# Design review: a minibinder against a YlxR domain-containing protein

A lone tryptophan sits among arginines at this site on a YlxR domain-containing protein from Microbacteriaceae. The surrounding strands, loops and helices present a strongly positive surface.

Target sequence: MIAAGQHECQLVGRPRGECKMEPVRTCIGCRMRADRSSLLRVVARDSELVVDEMASLPGRGAWLHPTVACCEQALKRRAFGRALRVSSALDTQTLENRLNG

Starting binder sequence: PMSDRDLTESYEDAETRLDLALEEARGRLAREAERAARELRRHHREFMRDPGAREPTYRALMRLYRILDELEERERRRQQ

Predicted complex (target, then binder):
Amino acid sequence: MIAAGQHECQLVGRPRGECKMEPVRTCIGCRMRADRSSLLRVVARDSELVVDEMASLPGRGAWLHPTVACCEQALKRRAFGRALRVSSALDTQTLENRLNG
Amino acid sequence: PMSDRDLTESYEDAETRLDLALEEARGRLAREAERAARELRRHHREFMRDPGAREPTYRALMRLYRILDELEERERRRQQ
Repeated sequence: MIAAGQHECQLVGRPRGECKMEPVRTCIGCRMRADRSSLLRVVARDSELVVDEMASLPGRGAWLHPTVACCEQALKRRAFGRALRVSSALDTQTLENRLNG
Repeated sequence: PMSDRDLTESYEDAETRLDLALEEARGRLAREAERAARELRRHHREFMRDPGAREPTYRALMRLYRILDELEERERRRQQ
């Protein structure tokens, strides 16, 4: 029994001193929270890890700093499959190409 | 107010945050987090079937975040 419509942006881990409506998300590589706009969203599709540049694709997503280091940590921990709740191997080529520009 | 998409994204983030916290945490608080996550997952499933009922999902999400904050604080204290 909670009041309907209450927005609690402070409770989602916003940085101190910010009054913006920018949510934070957790990087699956380094485990740090960061502004959603500073992270890449990825989703699984047909056994491929797809980069969701506009954070608009349907389906379960995960968040990652756009750095090789965070990608390598996520790969080392097999975090993409776990976070996206898929049991099959994921093709990460598109993400790796995106980061190695 | 949080949109339906924002609520689902926050749910996904909370599950990721839980997965990461459970790599290091054990004990009663970790079990509480797992129970809260099961409740959140149930409410989110119901929400996806009947979008007019978002309030239970939002409440369950806030409860899980509170537990996760406490888990993370305990981990920081252990490092000291």

The binder has 80 residues and meets the target mainly through its first helix. All structures and binding effects here are model predictions, not experimental findings. Each step mutates the current lead, initially the starting binder, and is compared with it.

## The first helix and the far side of the third

Step 1 puts glutamine in place of Glu15 and Glu72, which form salt bridges with target Arg60 and Arg85, and with target Arg33, respectively. Once these mutations are made, the predicted interaction is about as strong as in the current lead, which stays. In a shifted pose, Gln15 hydrogen-bonds to target Arg60 and Gln72 to the backbone of target Arg31, perhaps offsetting the lost charges.

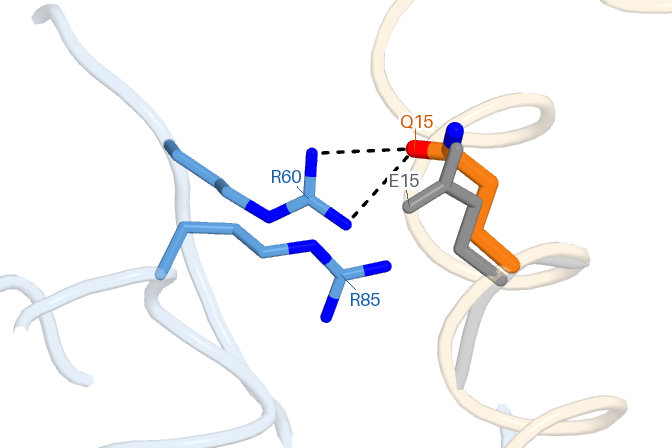
Glutamine in place of Glu15 beside target Arg60 and Arg85, with the old side chain gray, the new one orange and target residues blue. These views use one predicted model apiece and draw its polar contacts as dashes; the text counts only contacts that most of the models share.

Step 2 tries isoleucine in place of Glu9 and aspartate in place of Glu72. Glu9 pairs with target Arg25 and Arg36 and rests against target Trp63, while Glu72 pairs with target Arg33. Introducing these mutations sharply lowers predicted affinity, and no reliable pose emerges. Position 72 has just tolerated losing its charge, so Glu9 is the likelier loss.

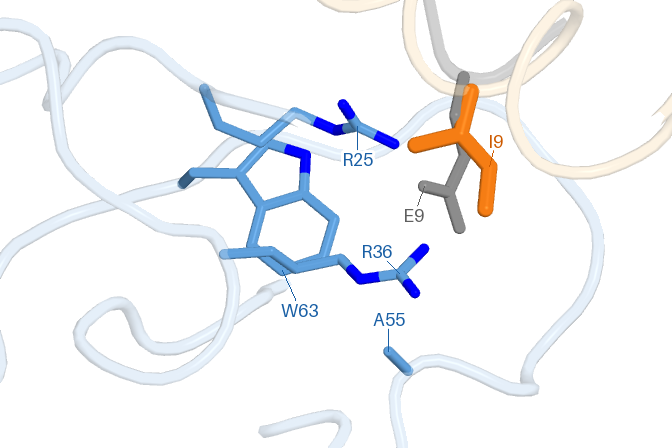
Isoleucine in place of Glu9, with target Arg25, Arg36, Ala55 and Trp63.

Step 3 has phenylalanine in place of Tyr11, which only grazes target Arg60. In silico, affinity is on par with the current lead, which is retained. Phe11 makes no lasting target contact, suggesting that the tyrosine hydroxyl contributes little.

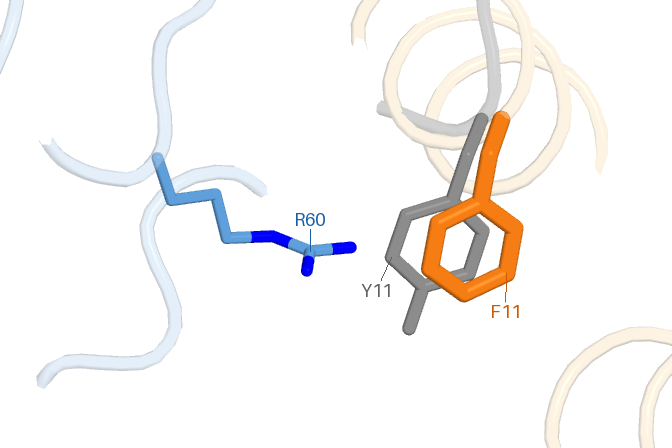
Phenylalanine in place of Tyr11, with target Arg60.

Step 4 combines glutamine in place of Asp19 with aspartate in place of Glu55. Asp19 lies against target Arg82 and pairs with target Arg85; Glu55, in the third helix, has no regular contact. Predicted binding is much the same, and the lead is unchanged. The pose shifts, and Gln19 hydrogen-bonds to the backbone of target Ala79 and Ala83, which may compensate for the missing salt bridge.

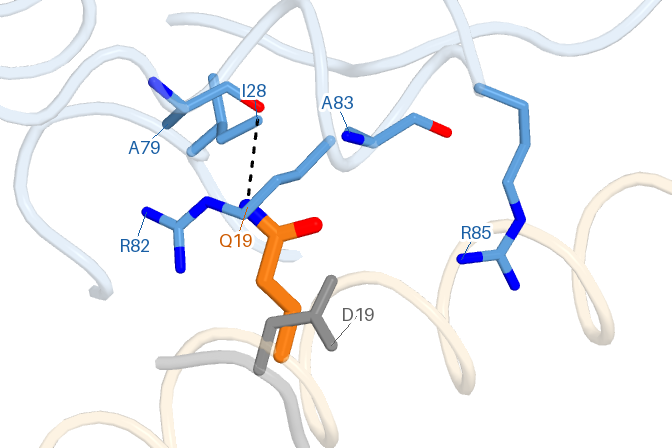
Glutamine in place of Asp19, with target Ile28, Ala79, Arg82, Ala83 and Arg85.

Step 5 puts glutamate in place of both Tyr65 and Asp69, third-helix residues without stable target contacts. The change increases predicted affinity, and this design becomes the current lead. Neither glutamate holds a contact, but the pose shifts and target Arg33 trades binder Glu72 for binder Asp13. Extra negative charge may help at a distance, although the mutations are not separated here.

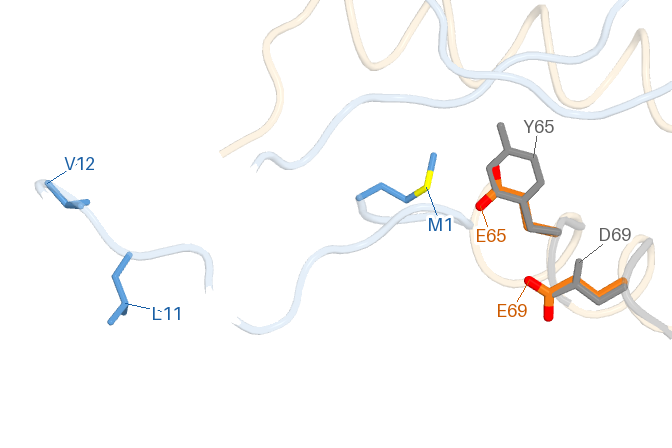
Glutamate in place of Tyr65 and Asp69, with target Met1, Leu11 and Val12.

## The face toward target Arg25 to Arg33

Step 6 pairs histidine in place of Asp13 with glutamate in place of Asp19. Asp13 lies against target Arg25, hydrogen-bonds to the side chain and backbone of target Thr26, and pairs with target Arg33. Asp19 contacts target Arg82 and Arg85. With these mutations, the predicted interaction is severely undermined and no dependable pose is found. A bulky, mostly neutral histidine probably cannot replace the Asp13 network, though Glu19 may also contribute.

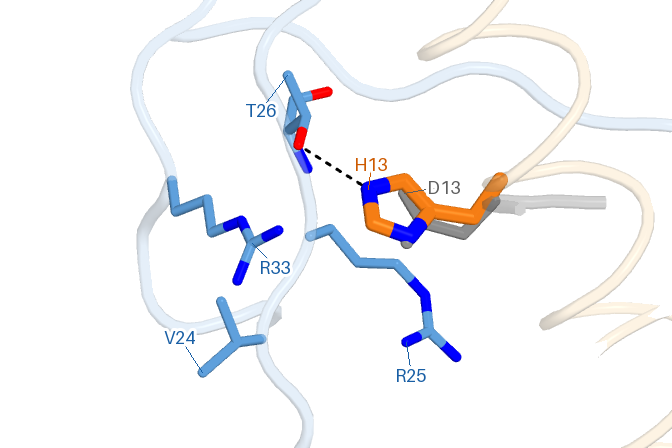
Histidine in place of Asp13, with target Val24, Arg25, Thr26 and Arg33.

Step 7 brings glutamine in place of Glu23 and arginine in place of Glu65. Glu23 bridges to target Arg31, Arg77 and Arg82, while Glu65 has no settled partner. Introducing the pair greatly lowers predicted affinity. Gln23 only brushes target Arg31 and Arg77, and Arg65 finds no partner. Both mutations make the binder more positive, which probably suits this surface poorly.

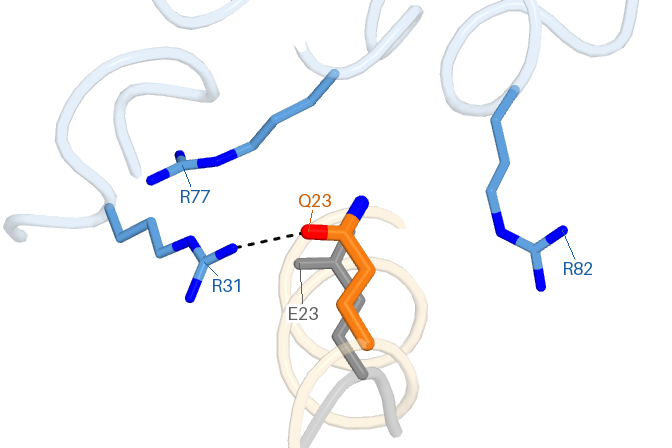
Glutamine in place of Glu23, with target Arg31, Arg77 and Arg82.

Step 8 uses leucine in place of Asp6, which pairs with target Arg36, and arginine in place of Glu24, which now only skims target Arg31. In silico, affinity declines relative to the current lead. The pose shifts, Leu6 scarcely reaches the target, and Arg24 sits close to target Arg31. Repulsion there and the lost salt bridge are both plausible causes.

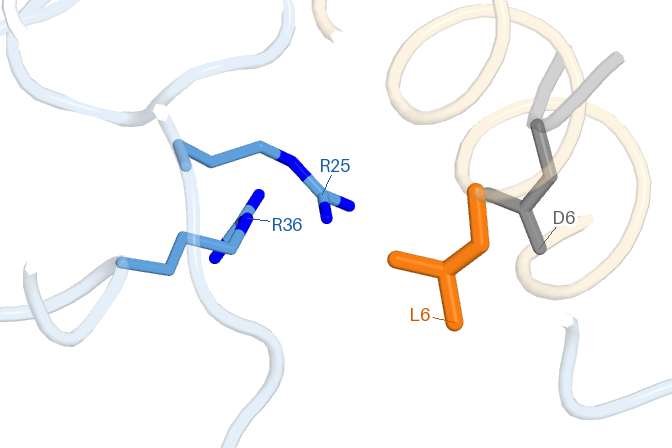
Leucine in place of Asp6, with target Arg25 and Arg36.

Step 9 has aspartate in place of Glu24, again altering the marginal contact with target Arg31. This variant is a stronger predicted binder and becomes the current lead. Asp24 forms a salt bridge with that arginine, so the shorter side chain seems to position its charge better. The gain comes even though binder Asp6 loses its bridge to target Arg36.

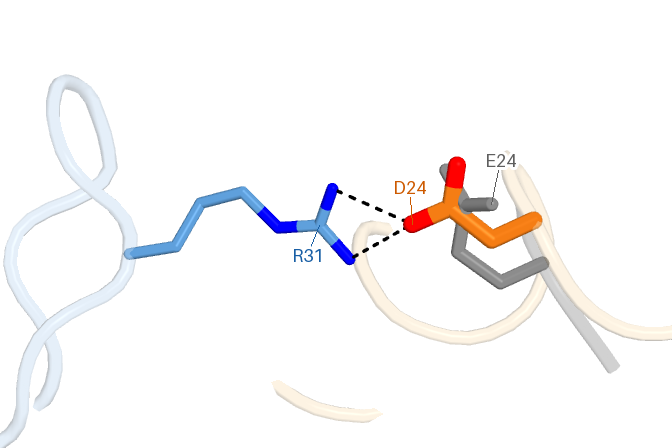
Aspartate in place of Glu24, with target Arg31.

Step 10 puts leucine in place of Arg17, which rests against target Thr26 and Arg33 despite sharing the latter's charge. The change markedly decreases predicted affinity. Leu17 still meets Thr26 but no longer covers Arg33. That packing apparently matters more than relieving the repulsion.

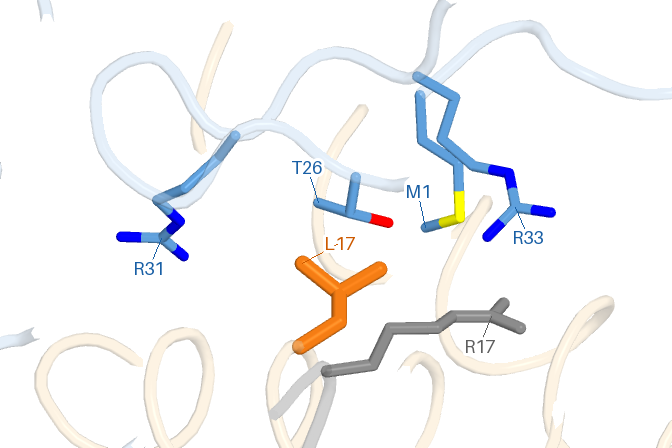
Leucine in place of Arg17, with target Met1, Thr26, Arg31 and Arg33.

Step 11 combines tryptophan in place of Tyr11 with valine in place of Leu20. Tyr11 is at the fringe of target Arg60; Leu20 lies against target Arg31 and hydrogen-bonds to it through its own backbone. Once both mutations are made, the modelled interaction is much weaker. Trp11 settles against Arg60 and Val20 still touches Arg31, but the hydrogen bond disappears, as does binder Arg17's packing. Branched valine, a poorer helix former, may be responsible, but tryptophan cannot be ruled out.

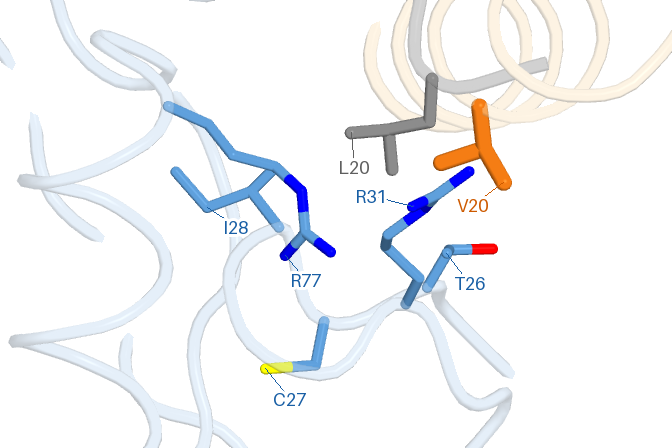
Valine in place of Leu20, with target Thr26, Cys27, Ile28, Arg31 and Arg77.

## The third helix and the contacts around target Arg31

Step 12 restores tyrosine in place of Glu65, a residue with no consistent target contact. Introducing it lowers predicted affinity. Tyr65 also stays clear, yet binder Asp13 loses its salt bridge to target Arg33. This isolates a benefit from Glu65, possibly through overall charge or the pose, since direct contacts do not explain it.

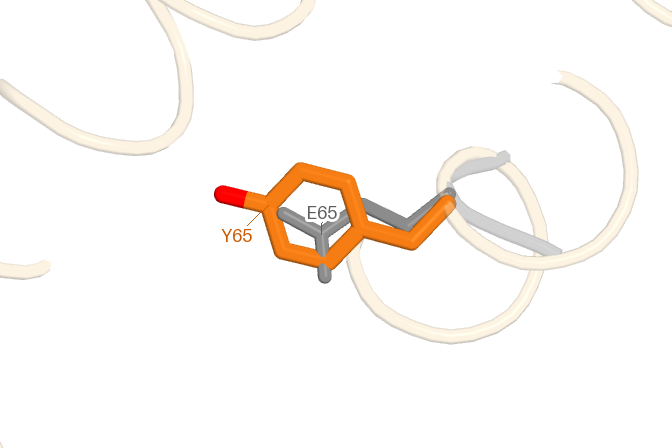
Tyrosine in place of Glu65, with the old binder laid onto the new pose and no target residue near enough to draw.

Step 13 tries alanine in place of Asp24, the salt-bridge partner of target Arg31. In silico, affinity falls far below that of the current lead. Ala24 makes no sustained contact, supporting the inference that a well-placed carboxylate matters here.

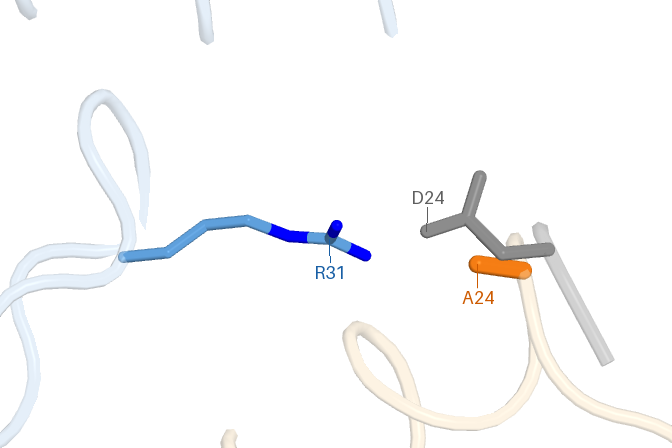
Alanine in place of Asp24, with target Arg31.

Step 14 puts tryptophan in place of Arg17 and leucine in place of Ala21. Arg17 lies against target Thr26 and Arg33, and Ala21 hardly reaches target Arg31. The variant is predicted to bind more strongly and takes over as the current lead. Trp17 packs against Arg33, while Leu21 has no stable contact. Binder Glu9 gains packing on target Arg25 and Trp63, and binder Ser10 hydrogen-bonds to Arg25. A broad ring could cover Arg33 without repelling it, which fits the leucine result at position 17, but neither mutation is tested alone.

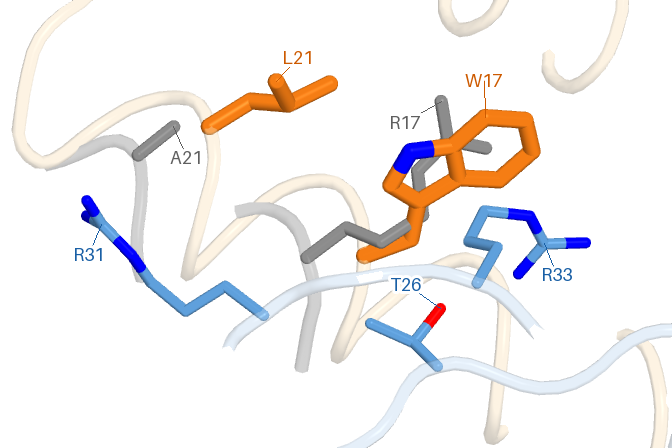
Tryptophan in place of Arg17 and leucine in place of Ala21, with target Thr26, Arg31 and Arg33.

## The acidic stripe along the first helix

Step 15 has alanine in place of Glu9 and arginine in place of Glu23. Glu9 engages target Arg25, Arg36 and Trp63, and Glu23 pairs with target Arg31, Arg77 and Arg82. The change steeply decreases predicted affinity. In a shifted pose, Ala9 touches target Thr26 and Arg23 holds no contact. Both ends of the stripe lose salt bridges, the likely cause, though their shares are unknown.

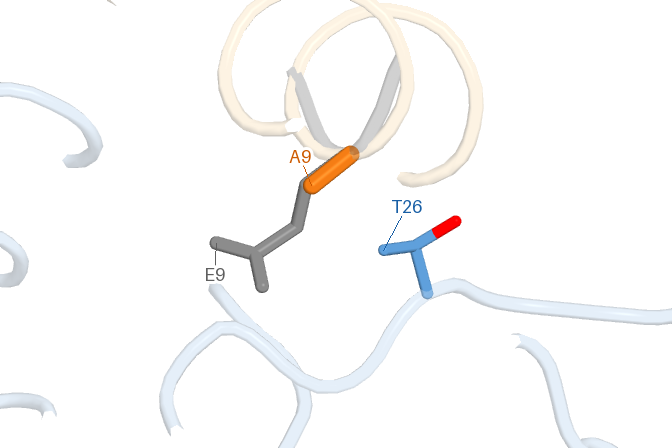
Alanine in place of Glu9, with target Thr26 and the old binder laid onto the new pose.

Step 16 uses glutamate in place of Asp13 and leucine in place of Glu15. Asp13 contacts target Arg25, Thr26 and Arg33, while Glu15 bridges to target Arg60 and Arg85. With these mutations, the predicted interaction is greatly weakened. Glu13 keeps the aspartate's contacts, but Leu15 scarcely meets its arginines, and binder Glu9 and Ser10 lose their recent gains. Glutamine was tolerated at position 15, so lost polarity there, or the extra length at 13, may matter more than charge alone.

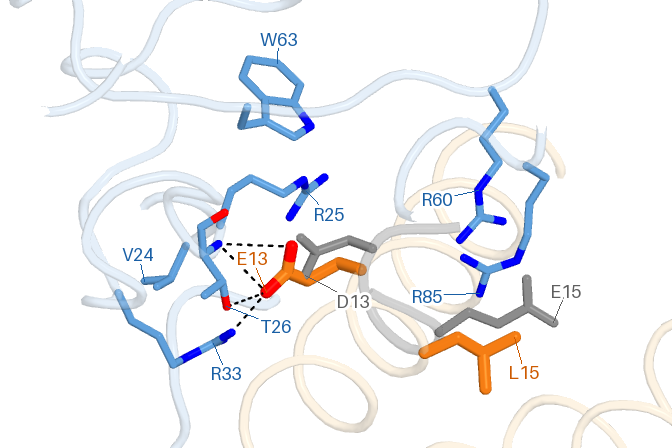
Glutamate in place of Asp13 and leucine in place of Glu15, with target Val24, Arg25, Thr26, Arg33, Arg60, Trp63 and Arg85.

## What the target wants

The best design is that of step 14, carrying Trp17, Leu21, Asp24, Glu65 and Glu69. Its interface is confidently modelled, and its predicted binding is far better than the starting binder's.

Final binder sequence: PMSDRDLTESYEDAETWLDLLLEDARGRLAREAERAARELRRHHREFMRDPGAREPTYRALMRLERILEELEERERRRQQ

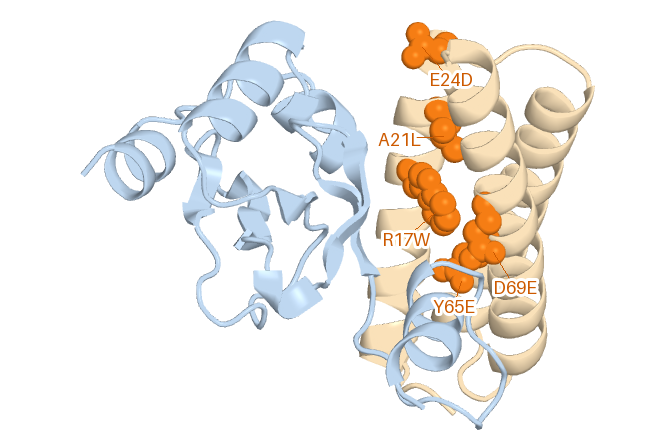
The final complex, with the target pale blue, the binder pale orange and side chains that differ from the start as orange spheres.

The predictions favor an acidic first helix that matches the target's arginines. Binder Glu9 serves target Arg25 and Arg36, Asp13 serves Thr26 and Arg33, and Glu23 serves Arg31, Arg77 and Arg82, although the evidence for these comes from paired mutations. Single mutations favor aspartate at position 24, facing target Arg31, and glutamate over tyrosine at the outlying position 65.

Binder position 17 appears to need a long or broad side chain covering target Arg33, and Leu20 is best kept against target Arg31. Positions 15 and 19 are acidic in the best design but tolerate glutamine in the combinations tried, and position 11 accepts phenylalanine. The predictions argue against exchanging interface acids for arginine or nonpolar residues, lengthening Asp13 without a separate test, or giving up packing merely to remove a like charge.